# Mutating a minibinder against an Actinomyces DUF4253 domain-containing protein

The target is a DUF4253 domain-containing protein from Actinomyces.

Target sequence: MSASATTRPRPAATGTGNPAAPGGTDAVPVAEPGPAREARGLYGPRGWTVSAGVWEVLGRCRDHLRSTAIPAAHGIAPQGLIGDDGVPLDDYTPFHAMGPDGARRLLEVLPAQALEDRQNLAPSLGPLLRACVGAEGRVLLSGYGIGPQRDDERVTVEALWVADPDLQDMEVTEEHGPACRCRELWGAVRRRYELDAEAVPDEIRRVGAAWTGGATGWWLWWD

Starting binder sequence: RLEEVAAIFKGLPPEQAAQLQKFAENYIADMRAEGLADSFEDMTEEQQDEFIKMLIDAREYFRLQAQWQDQREWFAEGGTRGQKRPR

Backbone model:
């Protein structure tokens, strides 16, 4: 559960690009030779995710929730959508259950620095995408995209779901008591997929649902 | 069979448990309105299987929604990557 504590906004940790030179409303001079006026975000200029084709990939991942019976049968609205112009409608767009085709596409289109993106202490994006591609459907990725509405425009993966058969019989409990094998499970996943996480996952749960194709696997998630 | 239903609710935070309870009540109310069953115990085995499957899917959907809402609130408060929320 997220705490909505009243705190003062922190300065953005996004890129440090400056807007074009300040000016009065009607006094802006004719174009000047020299430095770029484009503000630079975390991994590229504003809109780089649209130009790279990121939202076509993420859009397909979000459609998993639209195709389940839950939203349609019970009036639950689908989450976040991509507009007709290829721009996400919201500055924060979650995606879920990205498979190997989407992961492969992101490896093809993302700039090198974007592959170093990391949700806090989670593994970086490159290793996660490679794990998904290499596992041929046994690893699904979930996270979010930040659109061109913000300076910290990016793709971030915060979780993976792992269905490797040899891992499914481990006794891992959500309470992580003394008999829990959660450290052994994470160690096996980390080693197998060469994940560079800086901490153990914040959440490890067994999950089987429509979005996993009915298969049961391990959800590993970082806050 | 009631044991299976009770297990689905195990470990949920109160808000998510309430969401799932309302979903279950609405599902049964729909079945009652269609004349199909008045309660879980009145359902056929096939109906109970489908109810349990839908309940599990709804639980996982509500868990995802809660995580998405938490992340959205963090960004709305000016949060950025690489920082943990204050306690």
């Amino acid at each position: 559960m997220s705490a909505s504590a009243t705190t003062r906004p922190r300065p953005a940790a996004t890129g440090t690009g400056n807007p074009a030179a300040p000016g009065g409303t009607d006094a802006v001079p004719v174009a000047e030779p020299g430095p770029a006026r484009e503000a630079r975000g975390l991994y590229g200029p504003r809109g780089w995710t649209v130009s790279a084709g990121v939202w076509e990939v993420l859009g397909r991942c979000r459609d998993h929730l639209r195709s389940t019976a839950i939203p349609a049968a019970h009036g639950i609205a689908p989450q976040g959508l991509i507009g007709d112009d290829g721009v996400p409608l919201d500055d924060y767009t979650p995606f879920h259950a990205m498979g190997p085709d989407g992961a492969r596409r992101l490896l093809e289109v993302l700039p090198a620095q974007a592959l170093e993106d990391r949700q806090n202490l989670a593994p970086s994006l490159g290793p996660l995408l490679r794990a998904c591609v290499g596992a041929e459907g046994r690893v699904l990725l979930s996270g979010y995209g930040i659109g061109p509405q913000r300076d910290d425009e990016r793709v971030t993966v915060e979780a993976l779901w792992v269905a490797d058969p040899d891992l499914q019989d481990m006794e891992v409990t959500e309470e992580h008591g003394p008999a829990c094998r959660c450290r052994e499970l994470w160690g096996a996943v980390r080693r197998r997929y060469e994940l560079d996480a800086e901490a153990v996952p914040d959440e490890i749960r067994r999950v089987g649902a429509a979005w996993t194709g009915g298969a049961t696997g391990w959800w590993l998630w970082w806050d | 069979r009631l044991e299976e239903v009770a297990a689905i609710f195990k470990g949920l935070p109160p808000e998510q448990a309430a969401q799932l309870q309302k979903f279950a009540e609405n599902y049964i109310a729909d079945m009652r309105a269609e004349g199909l069953a008045d309660s879980f115990e009145d359902m056929t085995e096939e109906q109970q299987d489908e109810f349990i499957k839908m309940l599990i899917d709804a639980r996982e959907y509500f868990r995802l929604q809660a995580q998405w809402q938490d992340q959205r609130e963090w960004f709305a408060e000016g949060g950025t990557r690489g920082q943990k929320r204050p306690r």

None of these binders was made or tested in a lab; the structures are computed models, and every statement about binding is a prediction.

## The far end of helix 3

The first step was F75Y, near the end of the binder's helix 3. Binding verdict: improved, by prediction, so F75Y was carried into the reference. F75 had packed on the target's Y92, Y144, I146 and R150. Y75 kept all four contacts and added hydrogen bonds to Y144 and R154, while its backbone formed another with R150. The pose shifted, and the binder's Y61 lost its packing on L65. The likely reason for the gain is that tyrosine keeps the aromatic ring and adds a hydroxyl, which suits a pocket that is greasy and polar at once.

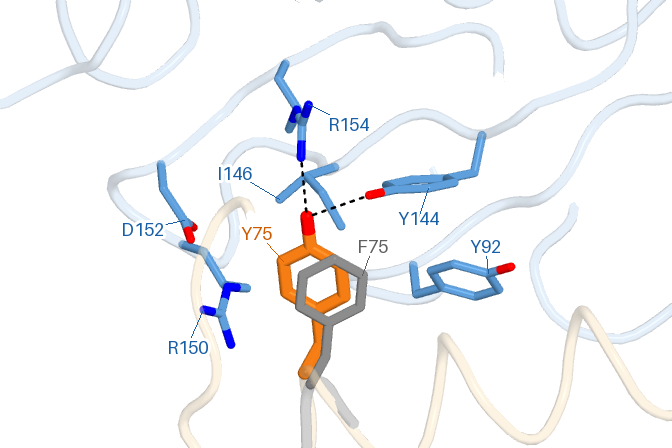
F75Y on the binder, with the old side chain in gray, the new one in orange and target residues including Y92, Y144, I146, R150 and R154 in blue. Throughout, dashed lines are the polar contacts of just the one model drawn; the text counts only contacts that most of the models share.

## Helix 3's near end, helix 2 and the tail

Next came K10G + E50I + A58M, one mutation in a loop and two in helix 3. After these changes, the binder is predicted to bind more loosely, and the reference stayed as it was. K10 had no lasting contact with the target, and G10 only grazed E174. Position 50 had no stable contact before or after. A58 had just touched the target's I70, and M58 packed on it properly. So the one clear change at the interface was a gain, and the contacts don't explain the predicted loss. The pose also moved, and with three mutations made together, none can be singled out.

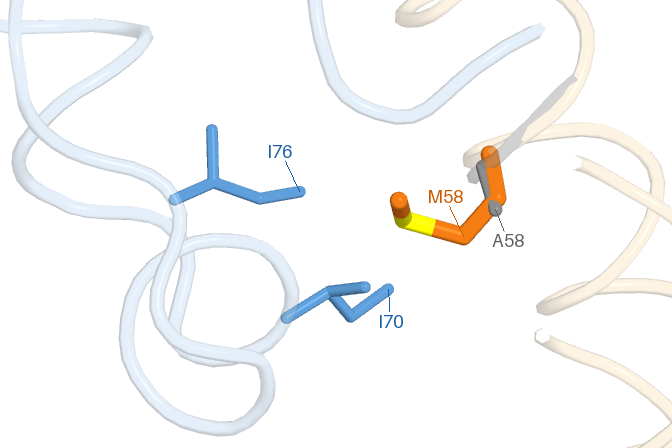
A58M on the binder, shown with the target's I70 and I76.

The following step was Q83R, in the binder's C-terminal tail. On its own it should make binding no different, according to the prediction, and it was not carried forward. Q83 had brushed against the target's N120; at R83 the backbone formed a hydrogen bond to N120. That bond doesn't involve the arginine side chain, which made no lasting contact of its own. This may be why the swap counted for so little.

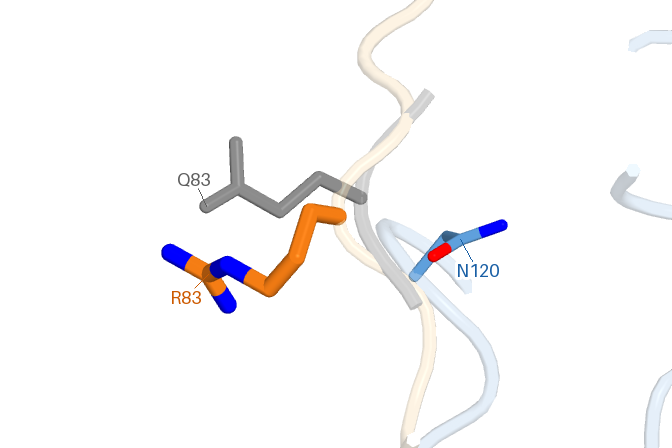
Q83R on the binder, shown with the target's N120.

E34G, in helix 2, was tried next. Binding verdict: steady, as far as the model can tell, and the reference was unchanged. Neither E34 nor G34 had a stable contact with the target. The pose shifted, and the binder's W68 lost its packing on H96, yet the predicted binding held. A residue that doesn't meet the target probably has little direct say in binding.

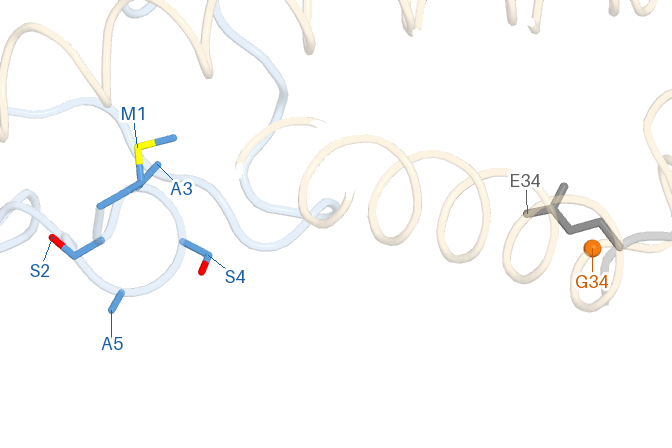
E34G on the binder, shown with the target's M1, S2, A3, S4 and A5.

## The polar face of helix 3

This step combined R63Y + Q71K + Q83R. With them, the binder is predicted to bind tighter, and all three mutations joined the reference. R63 had formed a salt bridge with the target's E174, but it also sat on R205, a residue of the same charge. Y63 still packed on R205, added packing on W219, and formed hydrogen bonds to E203 and W219. At position 71, glutamine had packed on Y92 and Y144 and hydrogen-bonded to Q119 and Y144. K71 kept the packing and replaced those hydrogen bonds with a salt bridge to E158.

R83 had no stable contact here, and Q83R had made no predicted difference alone, so the gain more likely came from R63Y, Q71K or both. A plausible reason is better charge matching, with a positive lysine facing E158 and no arginine at position 63 crowding R205. Around them, the backbone of G82 gained a hydrogen bond to N120 and K84 packed on D223, while Q67 lost its hydrogen bond to E203.

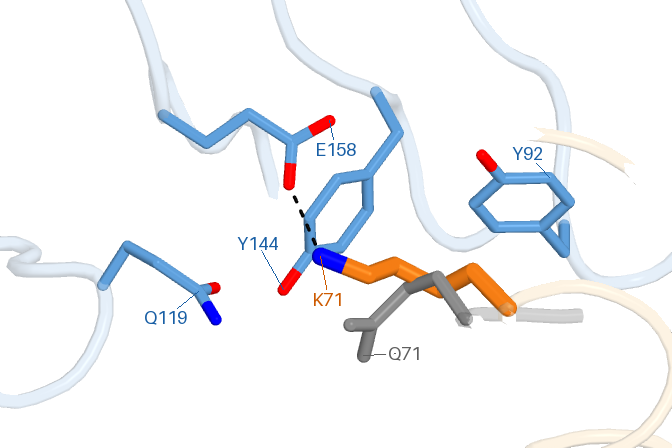
Q71K on the binder, shown with the target's Y92, Q119, Y144 and E158.

M54Q followed, at the near end of helix 3. Adding it to the binder should make binding no different, by prediction, so M54 stayed. The methionine had packed on the target's A69, and the glutamine only skimmed it. Alanine is small and offers little surface, which may be why losing this contact cost nothing noticeable in the prediction.

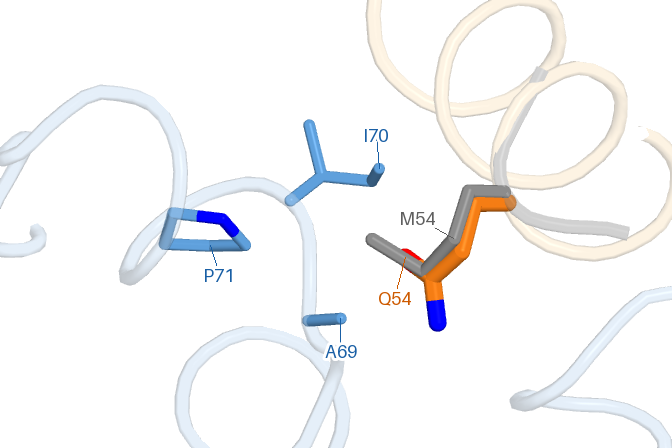
M54Q on the binder, shown with the target's A69, I70 and P71.

## Position 75 again, then the middle of helix 3

The next step was Y75R + R85Y + R87V. Binding verdict: much worsened, in the model's estimate, and the reference was kept. Y75 had held Y92, Y144, I146 and R150 by packing, with hydrogen bonds to Y144 and R154. R75 packed only on I146 and sat near R150, which carries the same charge. In the tail, R85 had grazed D223 and R87 had grazed L121 and D202; their replacements had no stable contacts. The pose shifted as well. The binder's R81 lost its salt bridge with D117 and G79 lost its backbone hydrogen bond to R150, although Q67 regained one to E203. Putting a positive charge into a pocket lined by arginines is the likeliest problem, but the tail mutations were not tested separately.

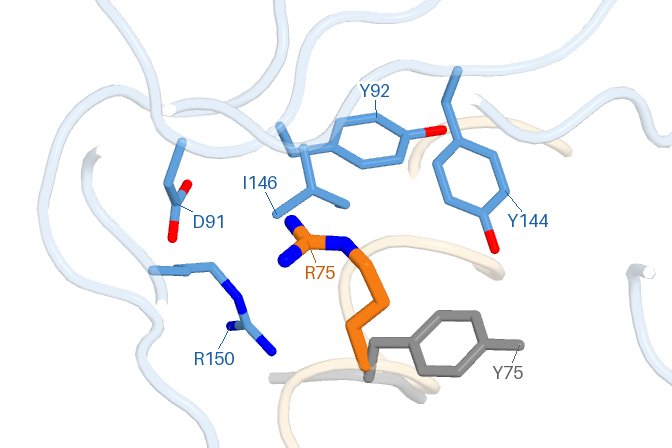
Y75R on the binder, with the old binder laid onto the new pose, shown with the target's D91, Y92, Y144, I146 and R150.

F62L + L64Y + R72A came next, all in helix 3. After this trio, the modelled binder is expected to bind more loosely, and the reference didn't change. F62 had no stable contact, and L62 only touched I76. L64 had packed on the target's H96 and W219; Y64 kept both and added packing and a hydrogen bond to W211. R72 had formed a salt bridge with D90, a hydrogen bond to Q79 and packing on Y92, and A72 kept only the packing. Nearby, M54 lost A69 and E60 lost V207. The missing charge pair with D90 may have outweighed the gains at position 64, though the three mutations can't be separated.

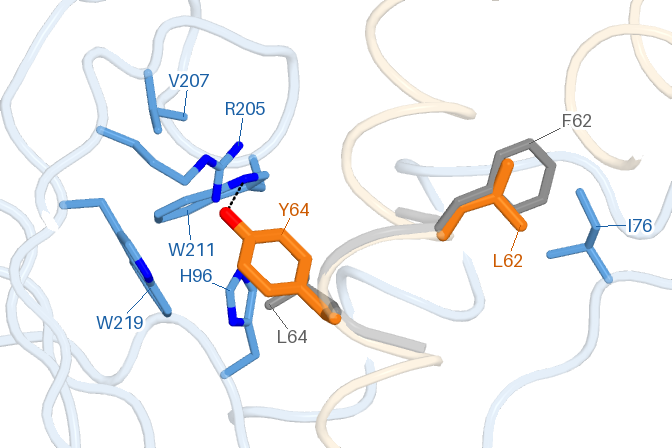
F62L and L64Y on the binder, shown with target residues including I76, H96, W211 and W219.

E60K was a single swap in the middle of helix 3. It should make binding much weaker, by prediction, and E60 was kept. In the reference, E60 formed a salt bridge with the target's R205 and packed on V207 and A209. With K60, the model gave no placement of the binder that could be trusted, so there are no new contacts to read. The inference is simple: lysine probably turns an attraction to R205 into a repulsion.

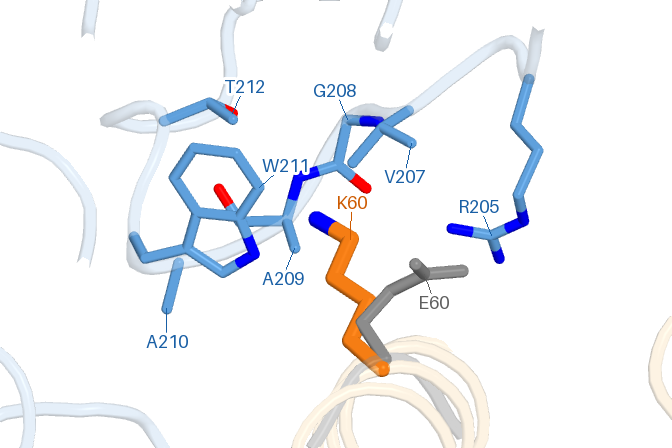
E60K on the binder, with the variant laid onto the earlier design's pose, shown with target residues including R205, V207, A209 and W211.

Position 60 came up again in E60D + F62M + K84Y. Binding verdict: worsened, on the computed ranking, with the reference unchanged. D60 carries the same charge as glutamate, but it kept only the packing on A209 and lost both the salt bridge with R205 and the contact with V207. Position 62 had no stable contact either way. K84 had packed on D223, and Y84 did not; the backbone bond from G82 to N120 also went. Aspartate's shorter side chain may not reach R205 well from here, but the change at 84 could have contributed.

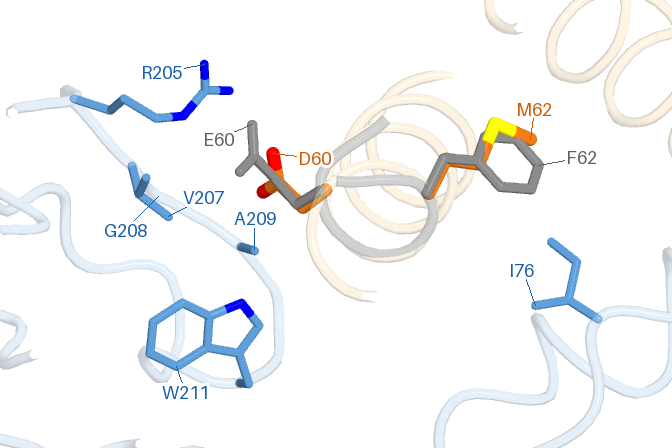
E60D and F62M on the binder, shown with target residues including I76, R205, V207, A209 and W211.

## The loop after helix 3

R81Y changed the loop that follows helix 3. The binder is predicted to bind about as before, and R81 stayed in the reference. R81 had formed a salt bridge with the target's D117 and a hydrogen bond to the backbone of R118, and had packed on R154 despite the like charge. Y81 instead packed on Q119 and N120, and its backbone hydrogen-bonded to R154. The pose shifted too. The lost charge pair was perhaps offset by the new packing and by relief from R154.

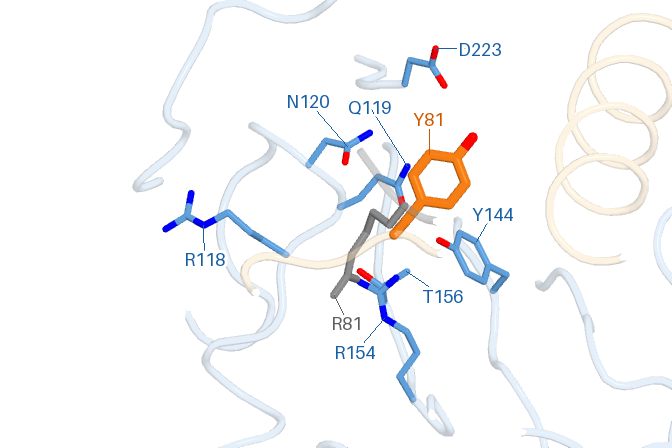
R81Y on the binder, shown with target residues including R118, Q119, N120 and R154.

## The H96 and W219 patch, and its neighbor at 61

L64A was tested alone. Adding it to the binder should make binding much weaker, according to the model, so L64 was kept. The leucine had packed on the target's H96 and W219, while A64 only touched H96 and lost W219 entirely. Further away, W68 lost H96 and K84 lost D223. Alanine is probably just too small to fill the space against these two rings.

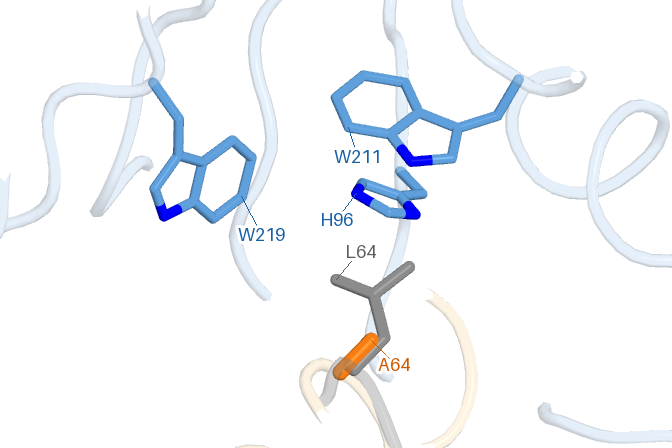
L64A on the binder, shown with the target's H96, W211 and W219.

Next was K10E + I56V + Y61E. Binding verdict: steady, by prediction, and none of the three was carried forward. Position 10 had no stable contact with either residue, and position 56 only touched G208 before and after. Y61 had packed on I70 and I76; E61 kept I70, and the binder's Q65 took up the contact with I76. M54 lost A69 and K84 lost D223. That handover to Q65 may have helped keep the balance, and it suggests that position 61 can do without an aromatic ring.

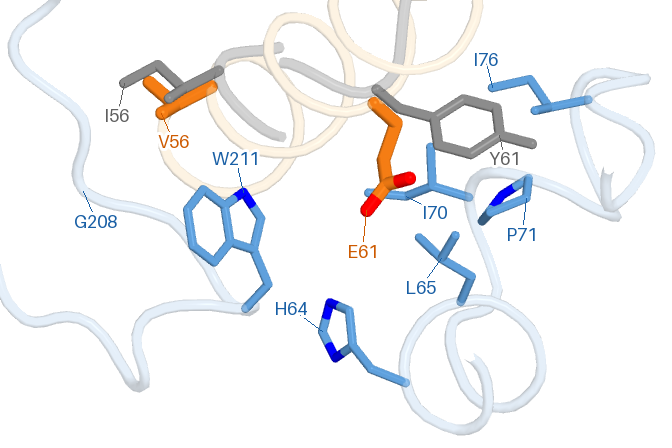
I56V and Y61E on the binder, shown with target residues including I70, I76, G208 and W211.

Then came Y61D + L64H + Q67L. With these in place, tighter binding is predicted, and all three entered the reference. D61 packed on I70 and T68 and formed a hydrogen bond to T68. H64 kept the leucine's packing on H96 and W219 and added a hydrogen bond to H96. L67 packed on W221, just as Q67 had. E60 gained packing and a hydrogen bond to W211 in exchange for its contact with A209, and I56 now packed on A209. A fair inference is that polar groups were added without giving up the main packing, but the step doesn't show which mutation mattered most.

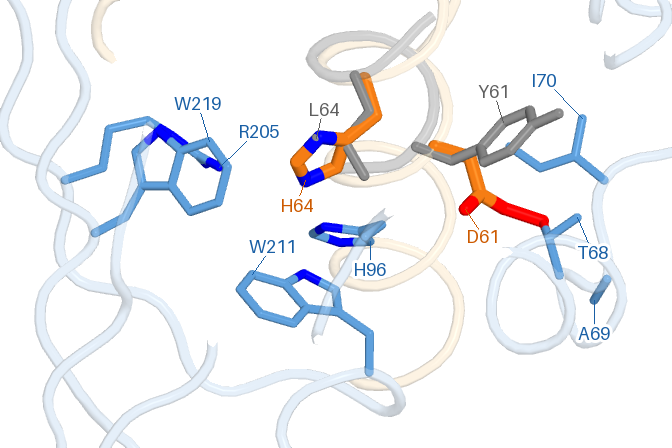
Y61D and L64H on the binder, shown with target residues including T68, I70, H96, W211 and W219.

## The central stretch, positions 60 to 67

E60N + D61N + Y63M hit three neighboring positions at once. After it, far looser binding is predicted, and the reference stood. E60 had its salt bridge with R205 and its hydrogen bond to W211, D61 its hydrogen bond to T68, and Y63 its hydrogen bonds to E203 and W219. The variant had no reliable modelled pose, so the replacement contacts are unknown. Both asparagines remove a negative charge, and the one at 60 had faced R205, which is a likely part of the loss. The share of each mutation remains open.

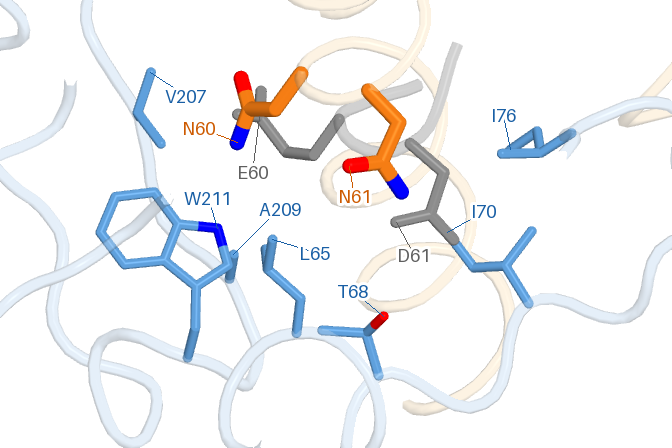
E60N and D61N on the binder, shown with target residues including T68, I70, V207, A209 and W211.

The next combination was N26Y + Y63F + L67H. It should make binding much weaker, by prediction, and it was not adopted. Y26, in helix 2, packed on the target's A69, A72 and A73, where N26 had only touched H74. H67 kept W221 and gained a hydrogen bond to E203. F63 still packed on R205 and W219 but lost the hydrogen bonds to E203 and W219. The pose shifted: F23 gained L65 and A69, while I56 lost A209 and E60 lost V207. The missing hydroxyl at 63 may be part of the answer, but the contacts, several of them gains, don't fully account for so large a drop.

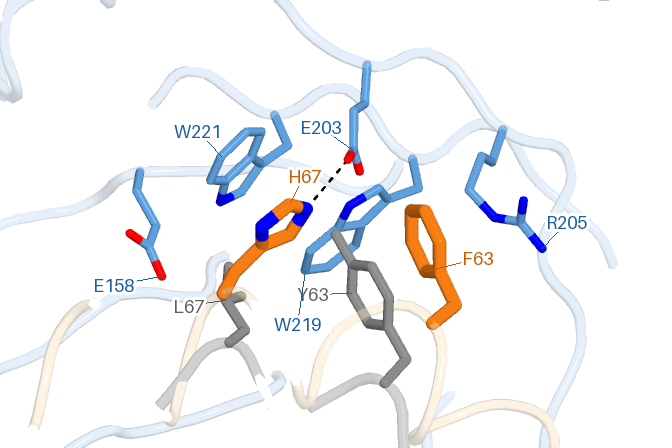
Y63F and L67H on the binder, shown with the target's E158, E203, R205, W219 and W221.

## The best design

The best design overall is the reference set by Y61D + L64H + Q67L. It differs from the start by those three mutations plus R63Y, Q71K, F75Y and Q83R, and it is predicted to bind far better than the starting binder.

Best binder sequence: RLEEVAAIFKGLPPEQAAQLQKFAENYIADMRAEGLADSFEDMTEEQQDEFIKMLIDAREDFYHQALWQDKREWYAEGGTRGRKRPR

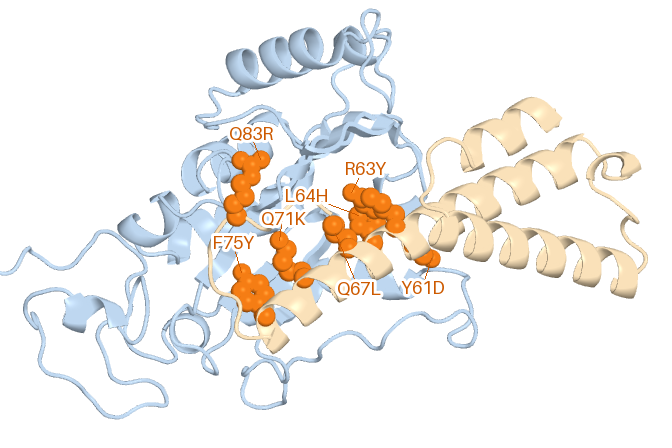
The whole final complex, with the target in pale blue, the binder in pale orange and the side chains that differ from the start as orange spheres.

## What this target wants from a binder

The predictions favor a helix 3 that presents mixed chemistry, with rings and polar groups side by side. Position 60 has the most consistent message: keep glutamate against R205. Lysine alone was predicted to be far worse, and the steps containing aspartate or asparagine also lost ground.

Position 75 favors tyrosine, which combines ring packing with hydrogen bonds to Y144 and R154; avoid a positive charge near R150 and R154. Position 64 needs enough bulk to cover H96 and W219. Alanine was too small, while histidine came in with a winning group. Tyrosine at 63 and lysine at 71 look favorable beside E203, W219 and E158, though they arrived together. Aspartate at 61 is a reasonable choice for T68, with the same caution.

R72 is probably worth keeping, since its loss came in a combination predicted to be weaker. W68 and D57 were never varied, but they hold central contacts in the model, W68 against L65, Q79, P94 and H96, and D57 with the backbone of A210. Positions 34, 54 and 81 tolerated their single swaps, so they look like better places to change other properties than to seek affinity.